Researcher: The target is the bacterial very short patch repair endonuclease: MSRQRTANTAPETRLRKLLHARGLRFRTEYVVDGLPRRRVDIVFTRVRLAVLVDGCFWHGCPEHCVTPKSNTAWWTAKIQTNRQRDRDTDARLAALGWSVLRIWEHTPPESAADTVERAYRALID

The starting design is a 65-residue minibinder: NLFARLAAGGRRAFRRYFRRQLRGLLRYLRERDDDDDDEEQDARDYRIFLEIMRDVYQRARAAAQ

Predicted structure:
């Protein structure tokens, strides 16, 4: 698709654009060897930095979590499962030699890009 | 506030929100271990997700009033 017509882009897309503008090279939706079902949103393969952008709705953001009025138990169970999986994913990535950085989707994109760039720079020496 | 932002942005804001949450659901379903795969449960989860999104939409419209 050569052009996106939406007025607002996903927070991850804005983050990617800022990182690209800063001259950083990364891959997206990356499958790490040994972890085939867990795609990583942004990776810097040379320094083994894995960046995950967590949605506020599904990962239980304390500031922006919206509890549905219907099917509350189902939603709560999904959030708990996601939180457990996040911990498992982080541990598995660490065991495979990756540094892991999680960023909430609500983080302002410039702030998120600053955080990612600092982590990347700390790893390249 | 989510509902105030959705009310201000109308249908276009809700469609973006819906697509974002749908992507999150699809990731959740993909990230299960192989022995936990259950296509009938996935279909039920999707139907429940649609019910929840309808609730969010109705609450956003009420906030616009």
């Amino acid at each position: 698709m050569s052009r996106q017509r939406t007025a607002n882009t996903a927070p991850e897309t804005r983050l990617r654009k800022l990182l690209h503008a800063r001259g950083l090279r990364f891959r997206t939706e990356y499958v790490v060897d040994g972890l085939p079902r867990r795609r990583v949103d942004i990776v810097f393969t040379r320094v083994r930095l894995a960046v995950l952008v967590d949605g506020c709705f599904w990962h239980g953001c304390p500031e922006h979590c919206v509890t549905p009025k219907s099917n509350t138990a189902w939603w709560t169970a999904k959030i708990q499962t996601n939180r457990q999986r996040d911990r498992d994913t982080d541990a598995r990535l660490a065991a495979l030699g990756w540094s892991v950085l999680r960023i909430w989707e609500h983080t302002p994109p410039e702030s998120a890009a600053d955080t990612v760039e600092r982590a990347y720079r700390a790893l390249i020496d | 506030n989510l509902f105030a932002r959705l009310a201000a942005g109308g249908r276009r804001a809700f469609r973006r929100y819906f697509r974002r949450q749908l992507r999150g659901l699809l990731r959740y379903l993909r990230e299960r271990d192989d022995d936990d795969d259950d296509e009938e449960q996935d279909a039920r989860d999707y139907r429940i997700f649609l019910e929840i999104m309808r609730d969010v939409y109705q609450r956003a419209r009420a906030a616009a009033q």

How does it sit?

Modeller: Nothing here is measured; the structures and all effects on binding are model predictions. The binder has three helices. The first touches target V66. On the second, Q21 and L25 lie against target F57 and W58, while R27 pairs with target E29 and D41. An acidic loop then faces target R37, and the third helix covers target F57, W58 and W74 with I48, F49, I52 and M53.

Researcher: Do R20K, R27Y and R59D together push affinity up or down?

Modeller: Down, in the prediction. K20 keeps the salt bridge to target E105, but tyrosine cannot replace R27's charge pairs, and D59 loses target T67 and K69. Those losses probably contribute. The starting design remains the current lead.

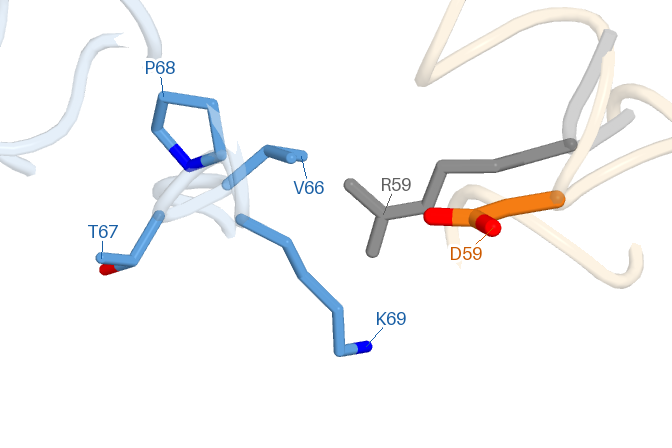
R59D beside target V66, T67, P68 and K69, with the old side chain gray, the new one orange and target residues blue. Only one of the repeated predictions is pictured each time, with dashes for its possible hydrogen bonds; the text follows the consensus of the predictions, so the two can differ.

Researcher: Any binding benefit from R16M, R30K and E31L?

Modeller: None; the variant is a predicted liability. M16 still rests on target N8, but K30 drops a backbone hydrogen bond to target R37 and L31 no longer lies against target R38. Leucine may suit this arginine-rich patch less well than glutamate.

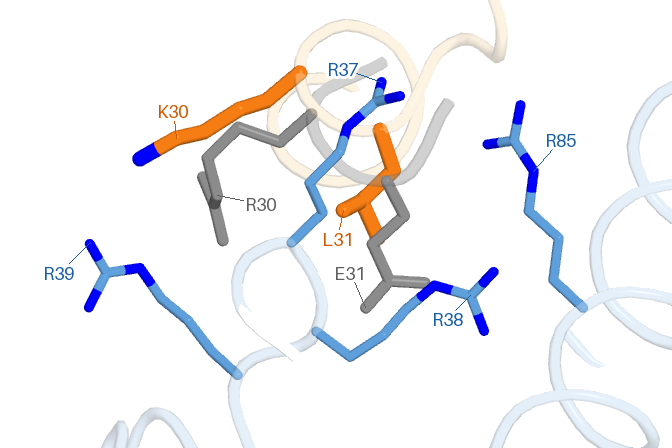
E31L and R30K near target R37, R38, R39 and R85.

Researcher: With L2A, R20K and F49K, does the binder become less sticky?

Modeller: Yes, far less by prediction, and it cannot be placed reliably on the target. F49 normally lies against target W58, so putting a charge there is a plausible cause, though the other substitutions may share the blame.

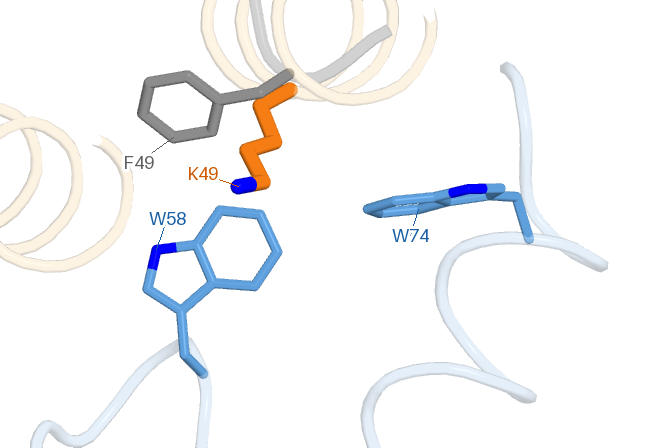
F49K with target W58 and W74.

Researcher: Does combining A7G, L26R and Y28M raise, lower or preserve binding?

Modeller: It raises predicted binding, and this variant becomes the current lead. Positions 7 and 26 make no lasting target contact before or after. Y28 lay along target K78, T81 and R85, whereas M28 reaches target W58 and N82. Flexible, nonpolar methionine may fit the tryptophan well, but its effect is not isolated.

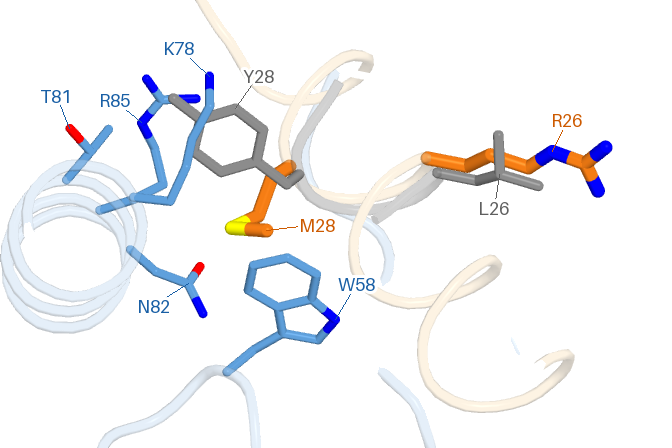
Y28M and L26R with target W58, K78, T81, N82 and R85.

Researcher: Which way does binding move with Y17E, R23P and R32Y?

Modeller: Sharply downward in the model, and the binder shifts position. P23 loses the salt bridge to target E29, Y32 loses a backbone hydrogen bond to target R37, and E17 gives up a light touch on target F57. Proline probably also distorts the second helix.

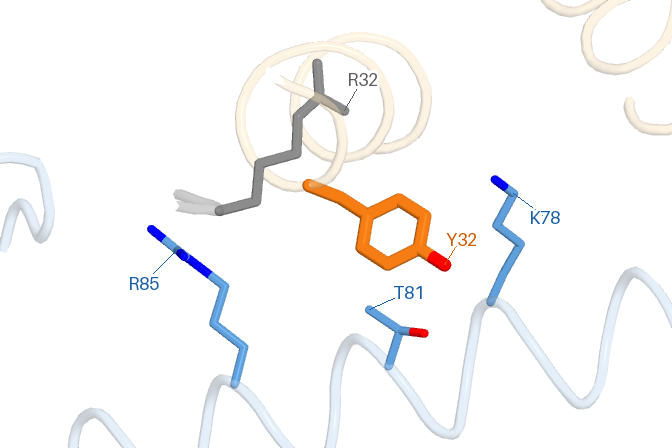
R32Y near target K78, T81 and R85.

Researcher: What is your view of F3L, Y17W and D36E: affinity up or down?

Modeller: Up, as computed, so all three join the current lead. L3 and W17 settle against target V66 and F57 respectively, which their predecessors only grazed. E36, a carbon longer than aspartate, reaches a new salt bridge with target R85. Any of these could supply the gain.

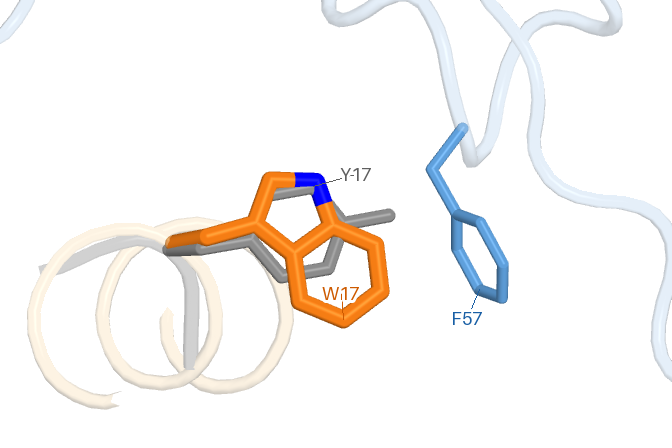
Y17W beside target F57.

Researcher: Is anything gained from R16V, Q21S and I48V?

Modeller: No, predicted binding suffers. V16 loses only faint contacts, S21 retains target F57 and W58, and V48 retains target N71 and W74. Shorter side chains may fill the interface less well, but the contacts give no clear explanation.

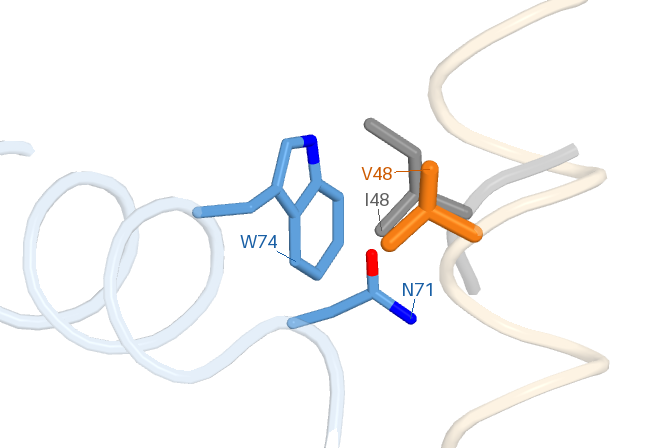
I48V beside target N71 and W74.

Researcher: Do L2M, M28Y and E51T make the binder less sticky?

Modeller: No, it is predicted to be about equally sticky, and the current lead stands. M2 keeps target V66, Y28 returns to target K78, T81 and R85, and T51 loses the hydrogen bond to target N71. In this combination, at least, methionine at 28 is dispensable.

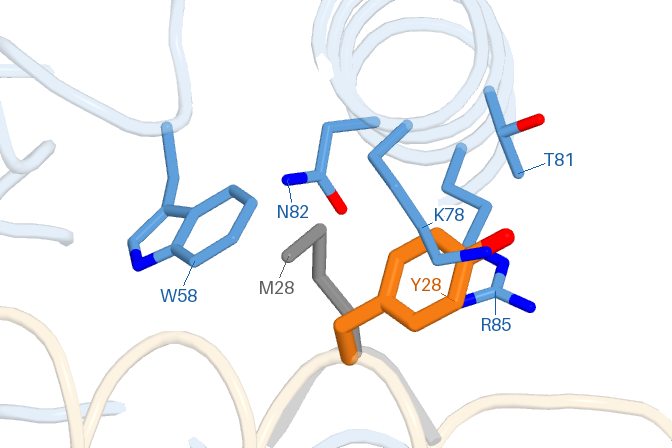
M28Y among target W58, K78, T81, N82 and R85.

Researcher: Tell me whether L2K, W17Y and V56I raise, lower or preserve binding.

Modeller: They raise modelled binding and are carried into the current lead. K2 keeps target V66 and adds target H64, hydrogen bonding to its backbone. The larger I56 spans target V66 and F57, while Y17 only brushes them. Gains at 2 and 56 may outweigh the lighter contact at 17.

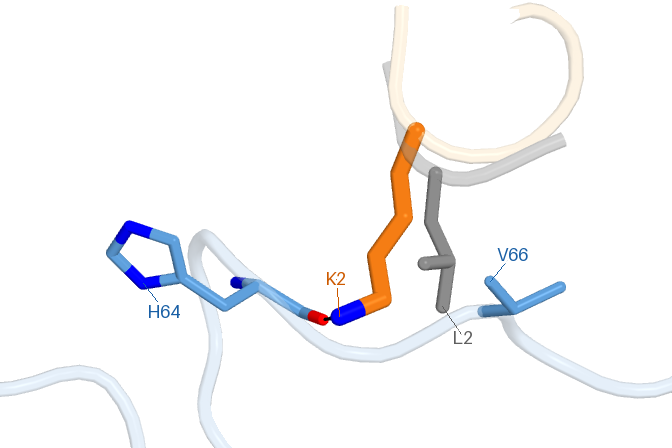
L2K beside target H64 and V66.

Researcher: For M28Y, E31Y and E36D, what is the direction of any change?

Modeller: Downward: predicted binding deteriorates. Y28 leaves target W58 and N82, and the shorter D36 loses its salt bridge to target R85. Y31 spreads over target R37, R38 and R85, apparently without making up the difference.

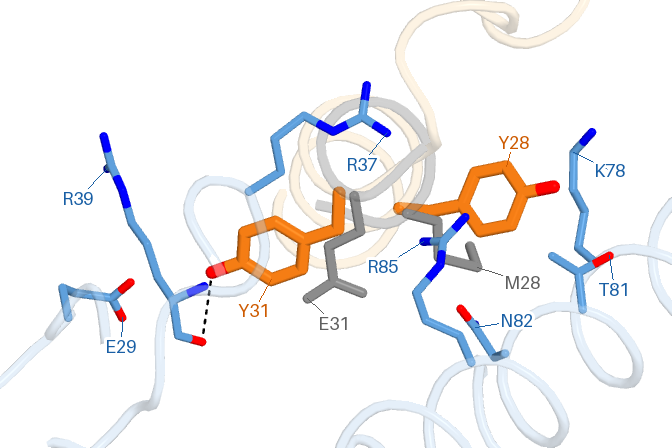
E31Y and M28Y with target residues including R37, R39, K78 and R85.

Researcher: Would R30S, D45E and E51I send affinity up or down?

Modeller: Down, the model says. E45 keeps the salt bridge to target K78 but loses the hydrogen bond to target W74, and nonpolar I51 cannot replace the one to target N71. S30 removes a positive charge near target R39, but any relief seems insufficient.

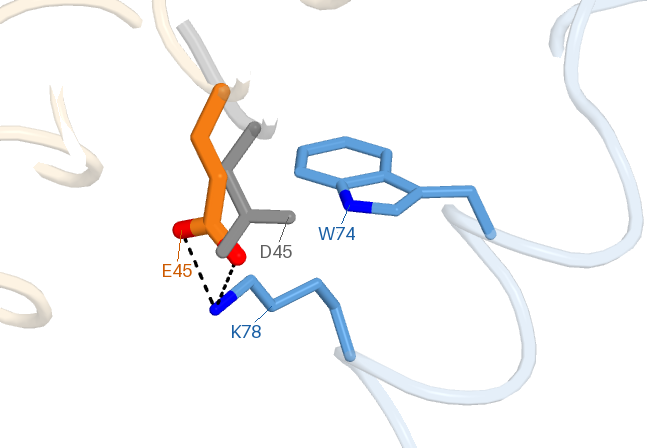
D45E beside target W74 and K78.

Researcher: Any benefit from L29I, D33G and D34P?

Modeller: No predicted benefit and no real harm, so the current lead is unchanged. All three new residues merely skim target R37, and D34's salt bridge to it disappears. That pairing may matter little.

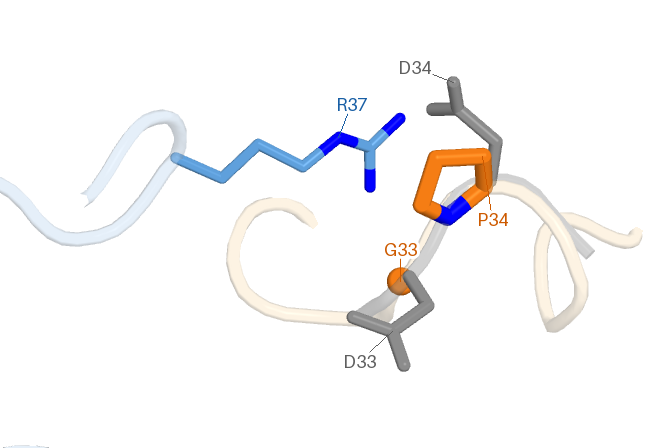
D34P and D33G near target R37.

Researcher: Is the variant with R16H, D55L and R59K less sticky?

Modeller: Yes, it is expected to bind far more weakly, and no dependable bound arrangement emerges. R16 and D55 had only light contacts, while R59 hydrogen bonded to the backbone of target T67. Losing that bond, or the acid near target K69, could matter, but the cause is unresolved.

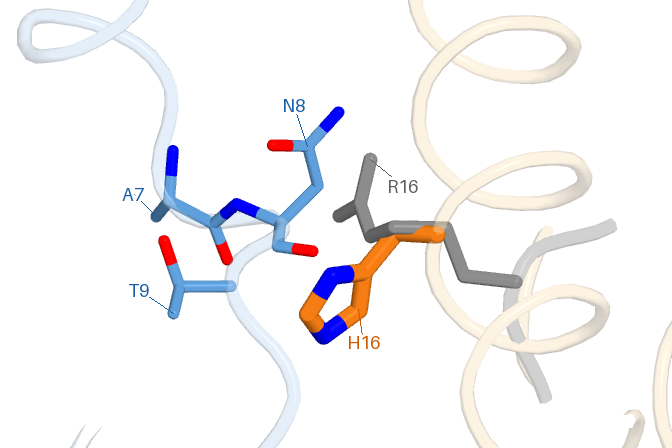
R16H with target A7, N8 and T9.

Researcher: Is binding raised, lowered or preserved by K2R, R30K and D55R?

Modeller: Greatly lowered, in the prediction. R2 loses target H64 and V66. K30 and R55 gain hydrogen bonds to target R37 and S70, but binder E51 and R59 lose theirs to target N71 and T67. A bulky positive residue at 55 may unsettle its neighbours.

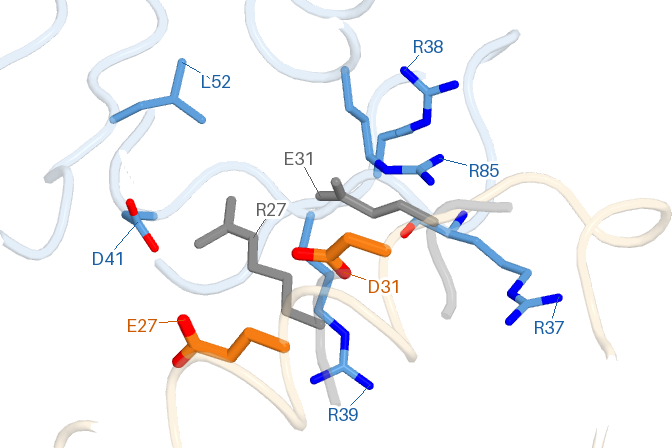
E31D and R27E with target R37, R38, R39, D41, L52 and R85.

Researcher: And with Q21M, R27E and E31D, the variant that comes just before that one, which way does binding go?

Modeller: Steeply downward, as modelled against the same current lead. M21 keeps target F57 and W58, but D31 leaves target R38, and E27 loses both the salt bridge to target D41 and the hydrogen bond to target R39's backbone. Reversing the charge beside an aspartate is the likeliest problem.

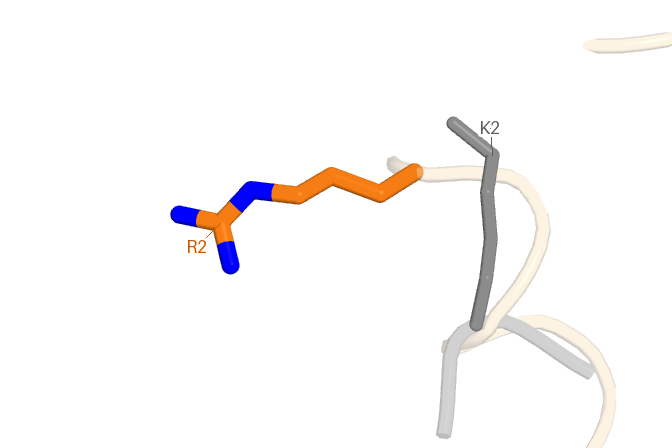
K2R, with the old binder laid onto the new pose and no target residue close enough to draw.

Researcher: Do you expect R23K, R27Y and I56W to push affinity up or down?

Modeller: Far down, by prediction. K23 pairs with target E29 but no longer E12. Y27 trades target R39 and D41 for a hydrogen bond to target E29. W56 still covers target F57 and V66, so I suspect the lost arginines, though tryptophan's bulk could also hurt.

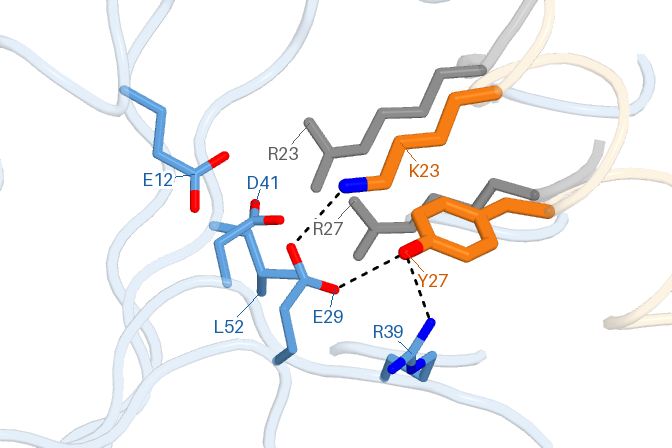
R27Y and R23K near target E12, E29, R39, D41 and L52.

Researcher: Does binding gain from K2E, R16K and F49N?

Modeller: No, they are a severe predicted liability, leaving the binder's placement uncertain. K2 had engaged target H64 and V66, and F49 target W58. As with F49K, a polar residue at 49 plausibly suits that aromatic surface poorly.

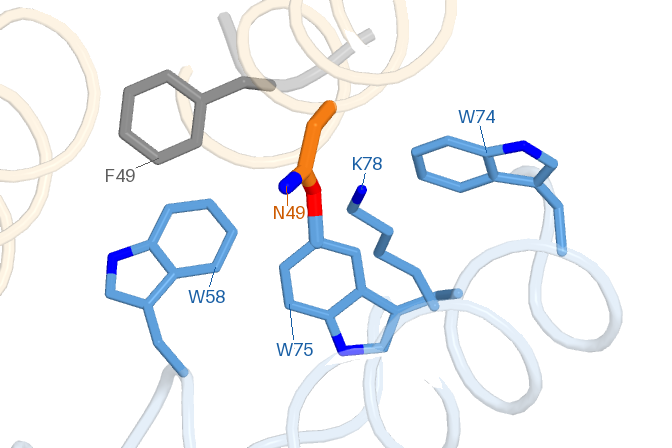
F49N with target W58, W74, W75 and K78.

Researcher: With R16Y, R32Y and F49V, does the binder lose stickiness?

Modeller: Yes, it is computed to be less sticky. Y16 gains a hydrogen bond to target A10's backbone, and Y32 trades target R37 for R85, whose salt bridge with binder E36 disappears. V49 touches target W58 and W74, suggesting that a nonpolar replacement preserves this contact better than a polar one.

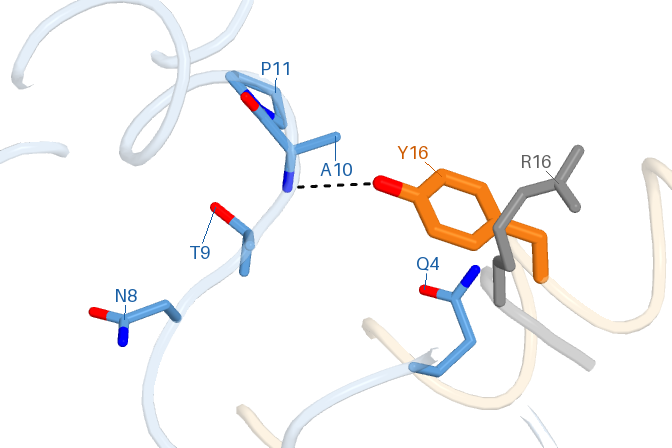
R16Y near target Q4, N8, T9, A10 and P11.

Researcher: Do R23Y, G24W and E31D raise, lower or preserve binding?

Modeller: They lower predicted binding. W24 reaches a broad patch including target P11, W58 and E105, where glycine made almost no contact, and D31 swaps target R38 for R39 and R85. However, Y23 forfeits the salt bridges to target E12 and E29. The added surface apparently does not compensate.

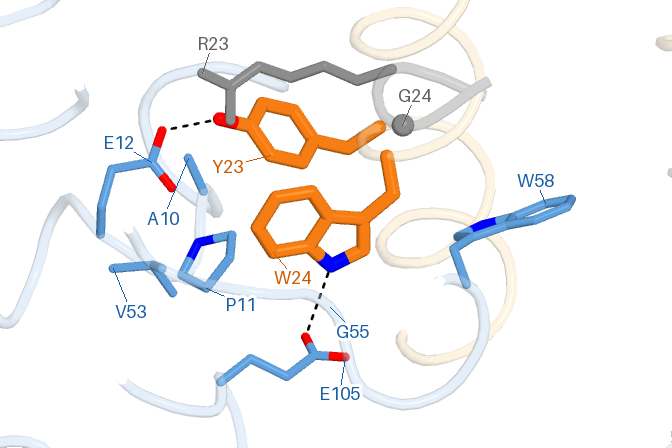
G24W and R23Y with target residues including P11, E12, W58 and E105.

Researcher: Which design is best overall?

Modeller: The current lead, which carries L2K, F3L, A7G, L26R, Y28M, D36E and V56I, with position 17 back to tyrosine. It is predicted to bind far better than the start, with a confidently modelled interface: NKLARLGAGGRRAFRRYFRRQLRGLRRMLRERDDDEDDEEQDARDYRIFLEIMRDIYQRARAAAQ

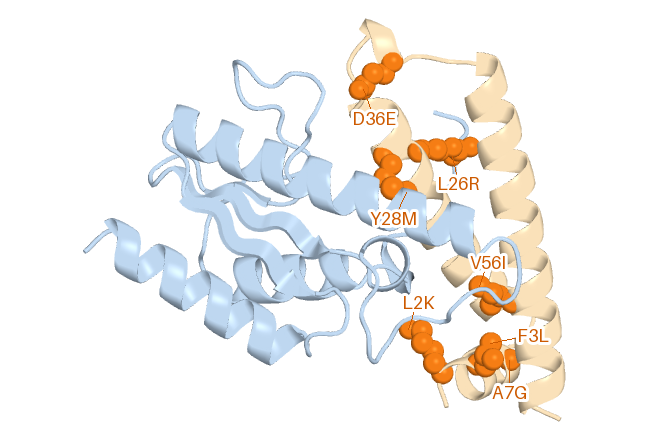
The final complex, with the target pale blue, the binder pale orange and side chains that differ from the start as orange spheres.

Researcher: What does this target want from a binder?

Modeller: Substitutions come in groups here, so single-position preferences are inferences. The predictions favor nonpolar cover for target F57, W58, V66 and W74, supplied by binder L3, L25, M28, I48, F49, I52, M53 and I56, with K2 reaching target H64.

Around that core they favor matched charges: arginines at 23 and 27 for target E12, E29 and D41, glutamate at 36 for target R85, and aspartate at 45 for target K78. They also favor keeping E31 beside target R38, and D55 and R59 along the target loop from T67 to S70. Binder positions 29, 33 and 34 appear more forgiving.

They disfavor polar residues at 49, replacing either arginine at 23 or 27, proline within the second helix, and bulk added at the expense of salt bridges.